# Two Helices Against a Loop-Rich Face: Worked Mutants on Photosystem II Extrinsic Protein V

The target is Photosystem II extrinsic protein V from Cyanophyceae, a protein associated with the oxygen-evolving side of photosystem II. The binder is a 63-residue minibinder that meets it with two helices.

The chemical problem is a mixed surface. Apolar patches, formed by residues such as P62, A68, A69 and F83, lie among acids such as D15, D72, E85 and D108. K75 and R64 add positive charge, and the loops expose backbone that can hydrogen-bond. A binder must cover the apolar parts while matching the charges around them. These structures and outcomes alike are computed by a prediction model, and no experiment has tested them.

Target sequence: LTEELRTFPINAQGDTAVLSLKEIKKGQQVFNAACAQCHALGVTRTNPDVNLSPEALALATPPRDNIAALVDYIKNPTTYDGFVEISELHPSLKSSDIFPKMRNISEDDLYNVAGYILLQPKVRGEQWG

Starting binder sequence: MSEAEKLFIEMRDILYEILKEAEKLVEKNKSLSKKEKRELTSDAFDAYREGRKIAKEFAMSLE

Co-folded model of the target and the binder:
């Protein structure tokens, strides 16, 4: 994994950060433990119309194709149009009593899993999402 | 789409522009550490989310 591949947008303003190989590995561990049951290969098994492709993330409200926006989503999940909060239906920090795999996820874990998600289309192409 | 939904969407879009400006100001501030920038960006999203709730309540009250 090159430094270029590990460079991601951190906000909607074009600012970027490089995640280390260690941060990516931590993101993979978090993803496999907390996300992959529904999101393996970037799909959404419970709602196939919305997936983790770059295109689907970009068209969400607010756009979710950057690290800060993905971190915010996991803290406060909403419908795709952003209108309704869905923490009772989607794993989040707010709903860890319903989704116990979320109980020990730190802010750094959220940052790292967001980077892992954004990495996948760069290395897997259209096989992701 | 109802007039209430149209109003909410307009207010939501304004709030998103404010969020984007907050992100710009945070990243431009050279006195902030990386950790502080992450925390302030998270706070800006919290403010955006709370603003959306207020905008929704206001827009729907006009029906």
């Amino acid at each position: 994994l090159t430094e270029e591949l590990r460079t991601f947008p951190i906000n909607a303003q074009g600012d970027t950060a490089v995640l280390s190989l260690k941060e990516i590995k931590k993101g993979q561990q978090v993803f496999n433990a907390a996300c992959a049951q529904c999101h393996a290969l970037g799909v959404t098994r419970t709602n196939p119309d919305v997936n983790l492709s770059p295109e689907a993330l970009a068209l969400a409200t607010p756009p979710r194709d950057n690290i800060a926006a993905l971190v915010d989503y996991i803290k406060n999940p909403t419908t795709y149009d952003g209108f309704v909060e869905i923490s009772e239906l989607h794993p989040s920090l707010k709903s860890s009593d319903i989704f116990p795999k979320m109980r020990n996820i730190s802010e750094d874990d959220l940052y790292n899993v967001a980077g892992y998600i954004l990495l996948q289309p760069k290395v897997r192409g259209e096989q992701w999402g | 789409m109802s007039e209430a939904e149209k109003l909410f969407i307009e207010m939501r879009d304004i709030l998103y522009e404010i969020l984007k400006e907050a992100e710009k100001l945070v990243e431009k501030n050279k006195s902030l550490s990386k950790k502080e920038k992450r925390e302030l960006t998270s706070d800006a999203f919290d403010a955006y989310r709370e603003g959306r709730k207020i905008a929704k309540e206001f827009a729907m009250s006009l029906e």

Each mutant below is built on the best design so far, which at first is the starting design.

## 1. E27D + R49G

Q: On the binder, E27 in helix 1 is shortened to aspartate and R49 in helix 2 is cut back to glycine. What follows?

A: The pair is predicted to be strongly deleterious, so the best design so far stays as it is. Before the changes, R49 forms a salt bridge with target D72 and packs against N76, while E27 sits near D15, an acid like itself. The model cannot place the mutant reliably. Glycine has no side chain to pair with D72, which may be the main loss, but the two changes are not separated.

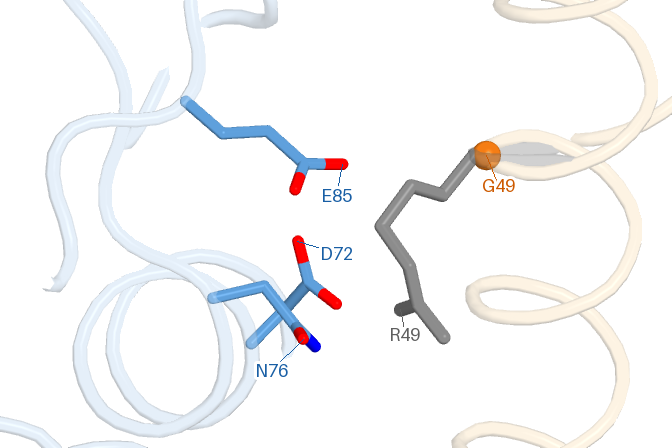
R49G in close-up, the variant laid onto the earlier design's pose, with the old side chain gray, the new one orange and target residues D72, N76 and E85 blue. These views use one predicted model apiece and draw its polar contacts as dashes; only those that persist from model to model count as bonds in the text.

## 2. Y16F + E23K

Q: Two helix 1 residues change: Y16 loses its hydroxyl and E23 swaps its negative charge for a positive one. How does the mutant fare?

A: A large deleterious effect is predicted, and neither change is kept. Y16 had packed against target P62 and P63, and E23 had touched N11 and hydrogen-bonded to the backbone of A12. The mutant has no dependable pose. Phenylalanine keeps the aromatic ring, so the reversed charge at 23 is a plausible culprit, though the pair cannot prove it.

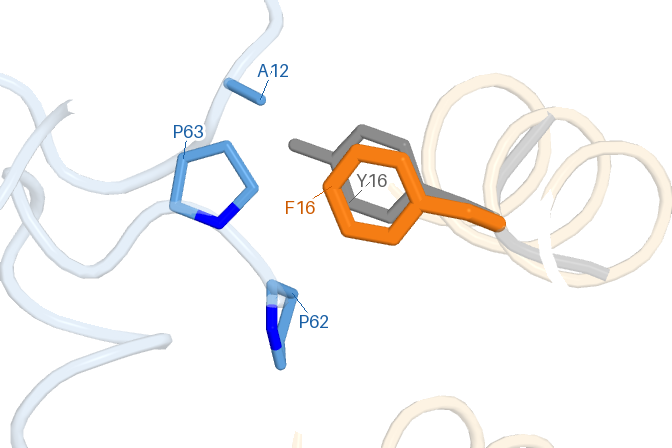
Y16F, laid onto the earlier design's pose, with target residues A12, P62 and P63.

## 3. R12E + E27S

Q: In helix 1, R12 reverses its charge and E27 becomes a small, neutral serine. Does the binder notice?

A: Overall the mutant is predicted to be neutral, and the best design so far is kept. E12 still rests on target T61, as R12 did. S27 hydrogen-bonds to D15, where E27 had brought two negative charges together. Removing that clash may offset whatever the charge reversal costs. Elsewhere, F8 gains contact with G82 and E23 gains a hydrogen bond to Q13.

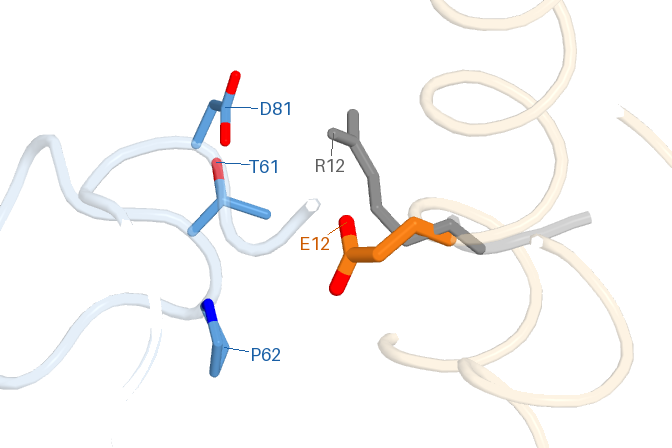
R12E, with target residues T61, P62 and D81.

## 4. D46S + R49Q

Q: In helix 2, D46 and R49 both give up their charges, becoming serine and glutamine. What is the result?

A: This mutant is predicted to be strongly deleterious and is set aside. D46 had been an acid near target D72, also an acid, whereas R49 bridged to D72 and packed on N76. No trustworthy pose remains. Glutamine is polar but uncharged, so it cannot replace the salt bridge; that loss may outweigh any relief from removing D46.

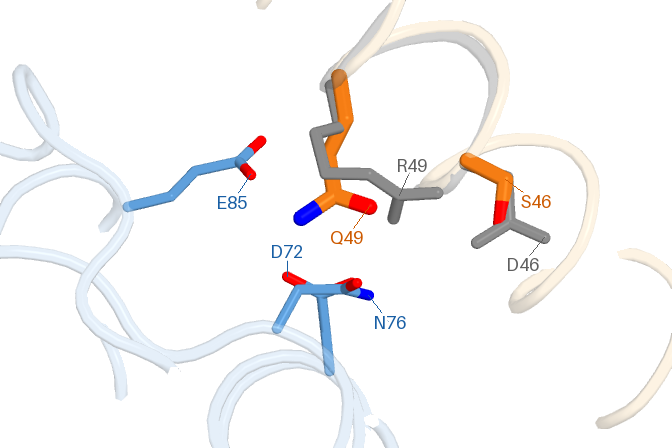
R49Q and D46S, laid onto the earlier design's pose, with target residues D72, N76 and E85.

## 5. F8W + R38K

Q: F8 in helix 1 grows to tryptophan, and R38 in helix 2 becomes lysine, keeping its positive charge. Is either swap conservative enough?

A: Not as a pair: the prediction is strongly deleterious, and the best design so far is unchanged. F8 had packed on target F83, while R38 bridged to D108 and leaned on Y111. The mutant's placement is unreliable. Since lysine preserves the charge, the bulk of tryptophan may be the problem, but a specific need for arginine at 38 is equally possible.

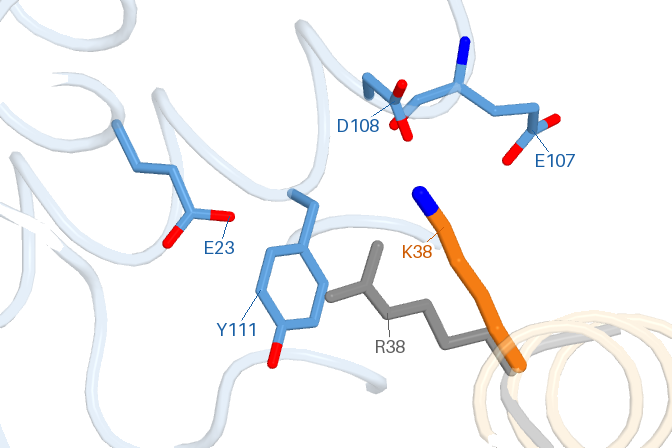
R38K, laid onto the earlier design's pose, with target residues E23, E107, D108 and Y111.

## 6. F45K + K53Q

Q: In helix 2, F45 becomes a charged lysine and K53 a neutral glutamine. What does the site make of this?

A: The combination is predicted to be deleterious by a wide margin, so neither change goes forward. F45 had covered target A68, A69 and D72, and K53 had bridged to E85. The model offers no reliable pose. Putting a charge against the alanines is probably costly, and the lost salt bridge may add to it.

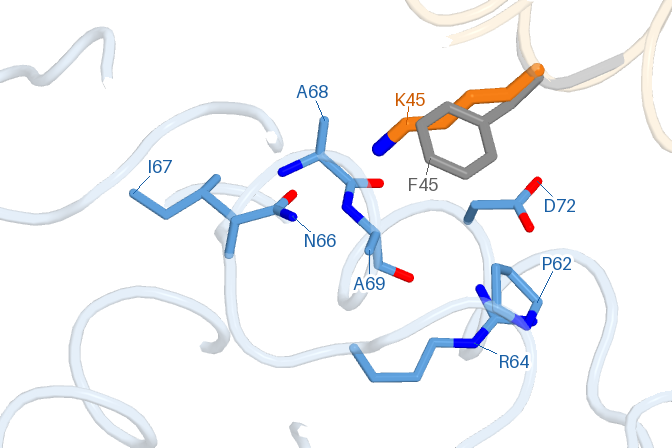
F45K, laid onto the earlier design's pose, with target residues P62, R64, N66, I67, A68, A69 and D72.

## 7. F8M + R49A

Q: F8 becomes methionine, apolar but without a ring, and R49 becomes alanine. Can the binder manage?

A: The mutant is predicted to be deleterious, plainly though not drastically, and is not adopted. The earlier contacts were F8 on target F83, and R49 with D72 and N76. None can be read with confidence in the mutant. Alanine cannot pair with D72, a likely contributor, while the methionine's share stays unknown.

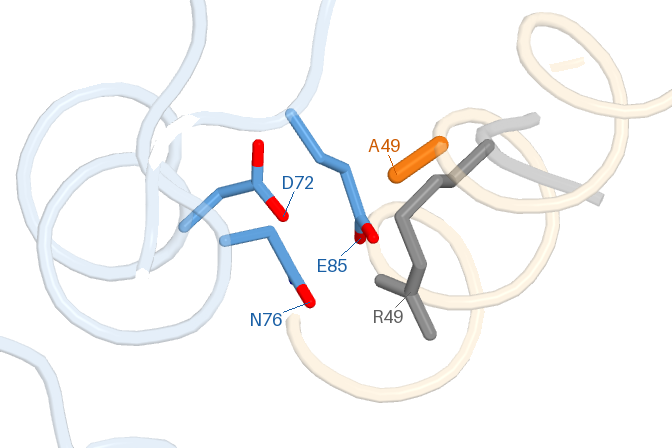
R49A, with target residues D72, N76 and E85.

## 8. E5R + F45W

Q: E5, near the start of helix 1, switches from negative to positive, and F45 in helix 2 becomes the larger tryptophan. What happens?

A: This mutant is predicted to be strongly beneficial and becomes the best design so far, carrying R5 and W45 forward. E5 had no steady target contact, whereas R5 packs on F83. W45 keeps F45's contacts with A68, A69 and D72 and adds P62. The broader aromatic surface probably helps, as may R5's new contact; their shares are not separated.

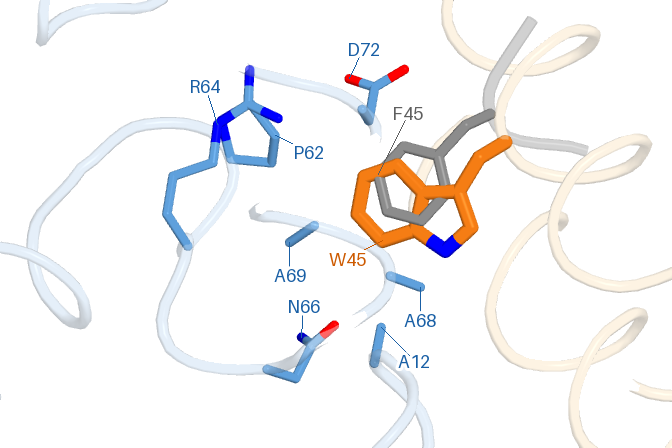
F45W, with target residues A12, P62, R64, N66, A68, A69 and D72.

## 9. F8N + S42N

Q: F8 becomes polar asparagine, and S42 in helix 2 becomes the longer asparagine. Does this matter?

A: The prediction is neutral, and the best design so far stays. N8 still touches target F83, now joined there by R12 and R52. At 42, a hydrogen bond to K75 gives way to one with E107. The salt bridge between R49 and D72 disappears, yet the new contacts may compensate.

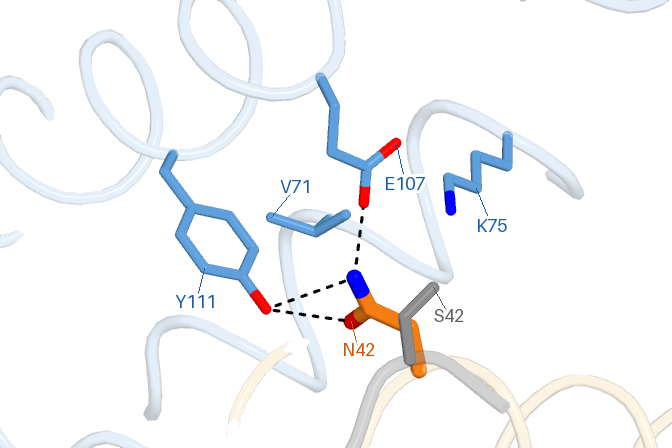
S42N, with target residues V71, K75, E107 and Y111.

## 10. R12L + E27S

Q: R12 becomes apolar leucine, while E27 again becomes serine. What now?

A: Predicted to be strongly deleterious, the pair is dropped. L12 makes only marginal contact with target T61, where R12 had packed. S27 hydrogen-bonds to D15, and R52 gains a salt bridge with E85. E27S also appeared in the neutral pair with R12E, so the loss of a polar side chain at 12 is the likelier cause, though the two backgrounds differ.

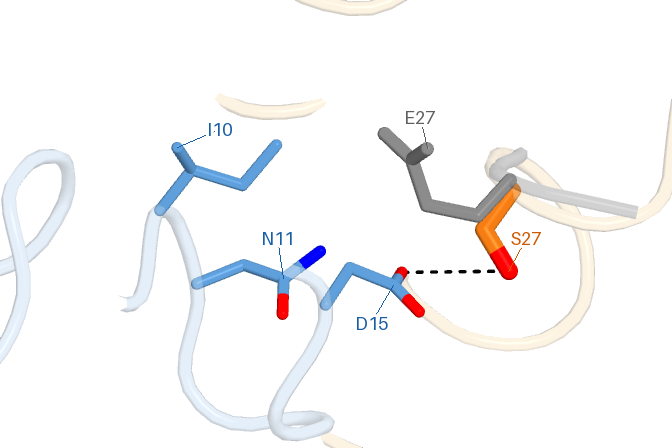
E27S, with target residues I10, N11 and D15.

## 11. R5K + S42A

Q: R5 becomes lysine, another positive residue, and S42 loses its hydroxyl. Is anything lost?

A: Little, it seems: the mutant is predicted to be neutral and the best design so far is retained. K5 packs on target F83 just as R5 does. A42 hardly meets K75, so the serine's hydrogen bond is gone. That bond may be worth little here, and K20 gains contact with Q13.

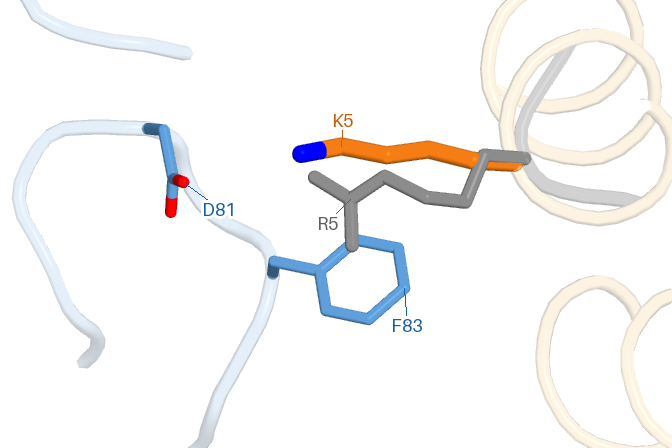
R5K, with target residues D81 and F83.

## 12. F8W + E23Y

Q: In helix 1, F8 becomes tryptophan and E23 becomes tyrosine, exchanging a charge for an aromatic ring. How is the pair judged?

A: It is predicted to be strongly deleterious, and nothing is carried over. E23 had packed on target N11 and A12 and hydrogen-bonded to the backbone of A12 and Q13; F8 had packed on F83. The mutant cannot be positioned reliably. A bulky ring may suit the polar loop at 23 poorly, but F8W could be at fault as well.

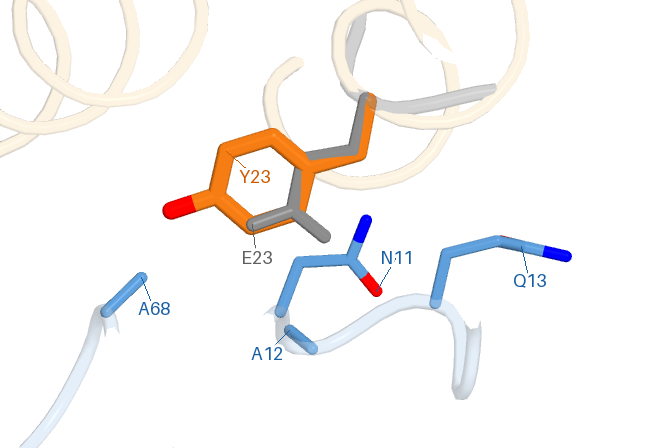
E23Y, laid onto the earlier design's pose, with target residues N11, A12, Q13 and A68.

## 13. E10A + K53R

Q: E10 in helix 1 becomes alanine, and K53 in helix 2 becomes arginine. What is the effect?

A: The pair is predicted to be beneficial, so A10 and R53 join the best design so far. The contacts do not explain why. Position 10 has no steady target contact before or after. K53 had bridged to target E85 with K94, a like charge, nearby; R53 only grazes E85. W45 even loses its contact with P62.

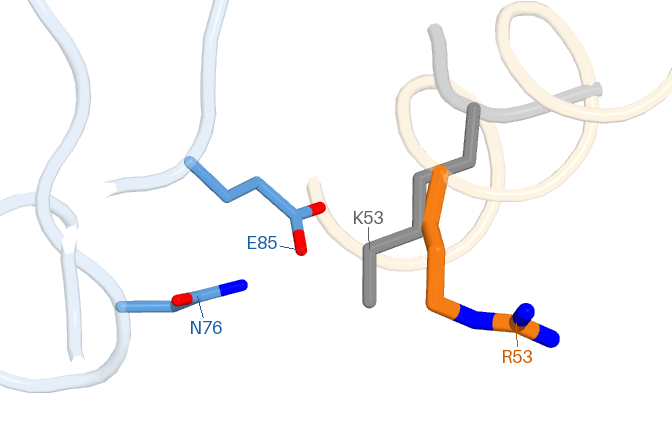
K53R, with target residues N76 and E85.

## 14. R5M + M60N

Q: R5 becomes methionine, losing its charge, and M60 near the end of helix 2 becomes polar asparagine. What follows?

A: A plain deleterious effect is predicted, and the best design so far remains. M5 still packs on target F83, while N60 loses the slight touch M60 had there. E23 trades a hydrogen bond to the backbone of Q13 for one to its side chain. Since R5K was part of a neutral pair, the missing positive charge may matter, but M60N is not excluded.

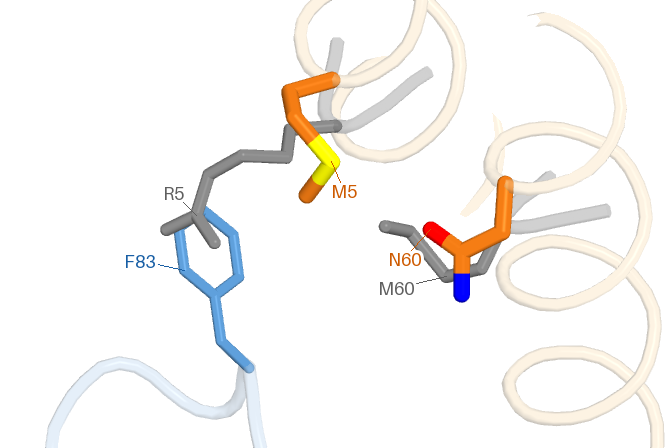
R5M and M60N, with target residue F83.

## 15. E27D + R38V

Q: E27 is shortened to aspartate, and R38 becomes apolar valine. Can new packing pay for a lost charge?

A: Apparently not, for the mutant is predicted to be strongly deleterious and is rejected. V38 packs on target I10, I67 and Y111 but gives up R38's salt bridge with D108. D27 hydrogen-bonds to N11 yet stays near the like-charged D15. K34 gains a salt bridge with D15, while K20 loses its contacts with A12 and Q13. The lost bridge to D108 is a reasonable suspect, not an isolated one.

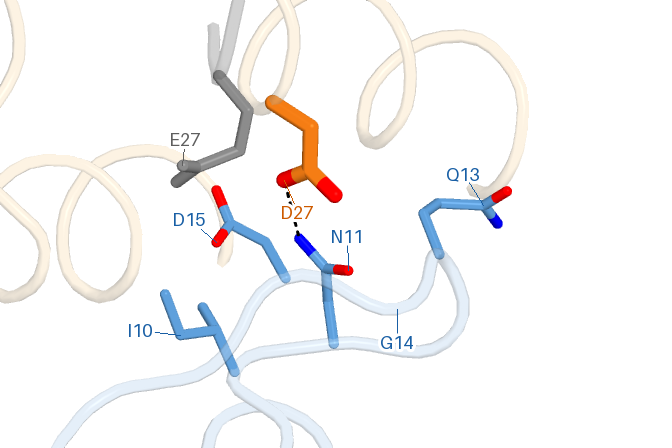
E27D, with target residues I10, N11, Q13, G14 and D15.

## 16. R12A + R53K

Q: R12 is trimmed to alanine, and R53 returns to lysine. Does the design hold up?

A: It is predicted to be deleterious, and neither change is kept. R12 had hydrogen-bonded to the backbone of target D81; A12 reaches nothing steadily. K53 sits near K94, a like charge. F8 and R52 gain contacts with G82, and W45 regains P62, but K20's backbone loses its hydrogen bond to Q13. The missing polar group at 12 may explain part of the loss.

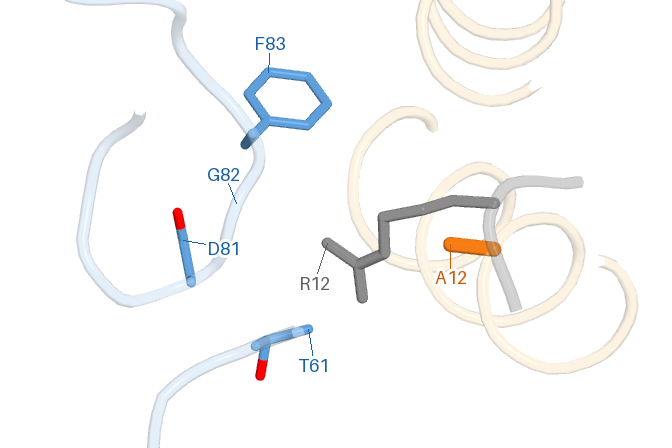
R12A, with target residues T61, D81, G82 and F83.

## 17. R12Y + Y16W

Q: Helix 1 takes on more aromatic bulk, with R12 becoming tyrosine and Y16 tryptophan. Is more surface better?

A: Here the prediction is strongly deleterious, and the best design so far stands. The contacts give no clear reason. Y12 hydrogen-bonds to the backbone of target G82 rather than D81, and W16 keeps A12 and P62 while adding P63. Crowding from the two large rings is possible, but the contacts do not show it.

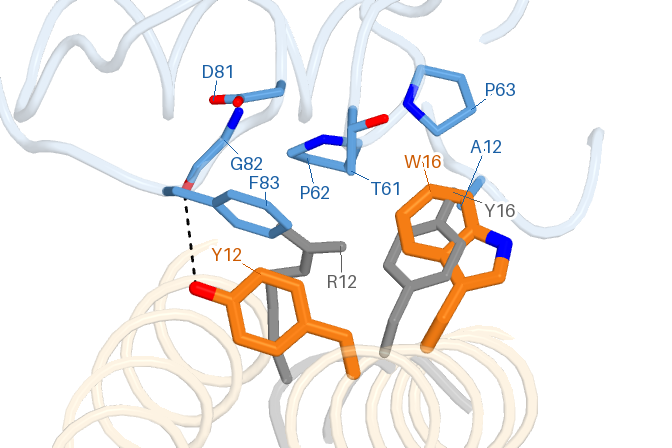
Y16W and R12Y, with target residues A12, T61, P62, P63, D81, G82 and F83.

## 18. R12A + R52W

Q: R12 becomes alanine once more, this time with R52 in helix 2 changed to tryptophan. What is the verdict?

A: The mutant is predicted to be deleterious and goes no further. A12 again loses the hydrogen bond to the backbone of target D81. R52 had bridged to D72 despite the like-charged R64 nearby; W52 packs on T61 and G82 instead. D46 loses its salt bridge with K75 and ends up near D72. Lost charge pairing probably outweighs the added packing, though the pair leaves each share open.

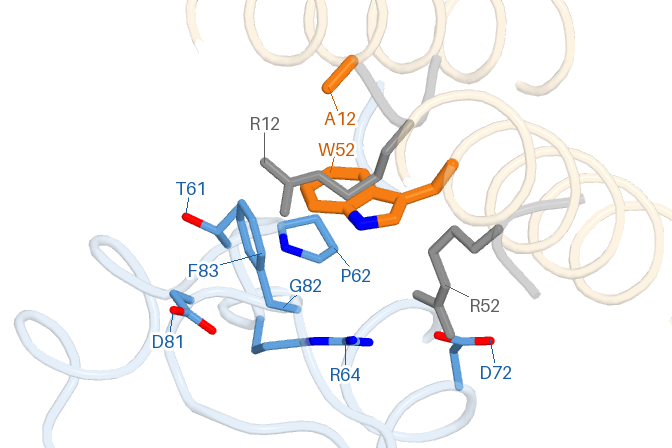
R52W and R12A, with target residues T61, P62, R64, D72, D81, G82 and F83.

## 19. Y16V + D46Y

Q: Y16 in helix 1 shrinks to valine, and D46 in helix 2 becomes tyrosine. How does this mutant compare?

A: It is predicted to be beneficial, and V16 and Y46 enter the best design so far. V16 keeps its contact with target P62 but leaves A12. Y46 has no steady contact, so D46's salt bridge with K75 is lost. F8 gains G82, R12 gains T61 and E23 gains a hydrogen bond to Q13, while K20's backbone loses its own to Q13. These gains may favor the mutant, but the mixed contacts do not settle the matter.

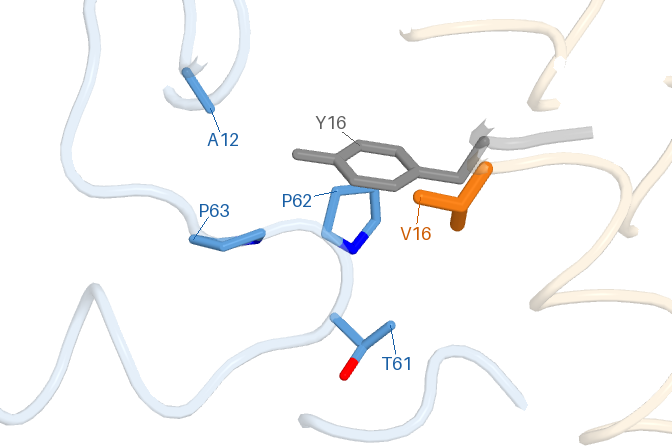
Y16V, with target residues A12, T61, P62 and P63.

## The best design overall

The last mutant is the overall best, and is predicted to be far better than the starting design. It carries E5R, E10A, Y16V, F45W, D46Y and K53R.

Final binder sequence: MSEARKLFIAMRDILVEILKEAEKLVEKNKSLSKKEKRELTSDAWYAYREGRRIAKEFAMSLE

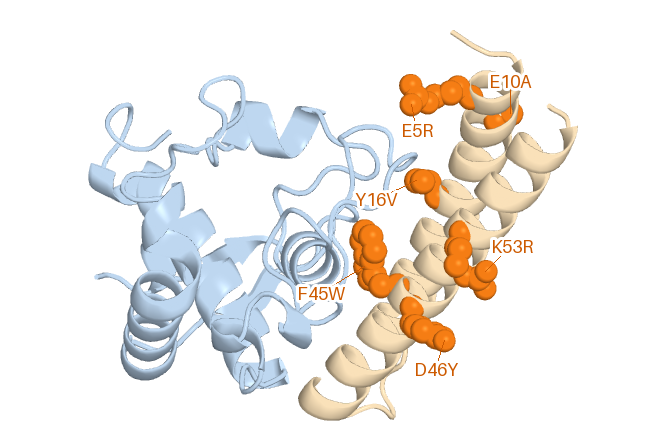
The whole final complex, target pale blue and binder pale orange, with side chains that differ from the start shown as orange spheres.

## What this target wants from a binder

The predictions favor a broad aromatic residue at binder position 45, against target P62, A68, A69 and D72; a lysine there belongs to a strongly deleterious pair. Position 16 needs only a modest apolar side chain against P62, since valine sits in a beneficial pair while phenylalanine and tryptophan appear only in deleterious ones.

Charge matters around these patches. Arginine at 38 faces D108, and both lysine and valine there accompany large losses. Arginine at 49 faces D72, and every uncharged replacement tried comes with a loss, although one neutral mutant lacks that salt bridge. Arginine at 52 is also worth keeping. Glutamate at 23 suits the loop around N11 to Q13, where lysine and tyrosine both fare badly in their pairs.

Near F83, a positive residue at 5 looks favorable. Position 8 holds phenylalanine and tolerates asparagine in one neutral pair, but tryptophan is best avoided. Position 12 seems to want a charged side chain: arginine is retained and glutamate is tolerated once, while leucine, alanine and tyrosine all accompany losses. Position 42 is forgiving.

Because every mutant combines two changes, these are leanings, not proofs. The gains accompanying E10A, K53R and D46Y have no clear explanation in the contacts, so they teach less than the patterns that recur.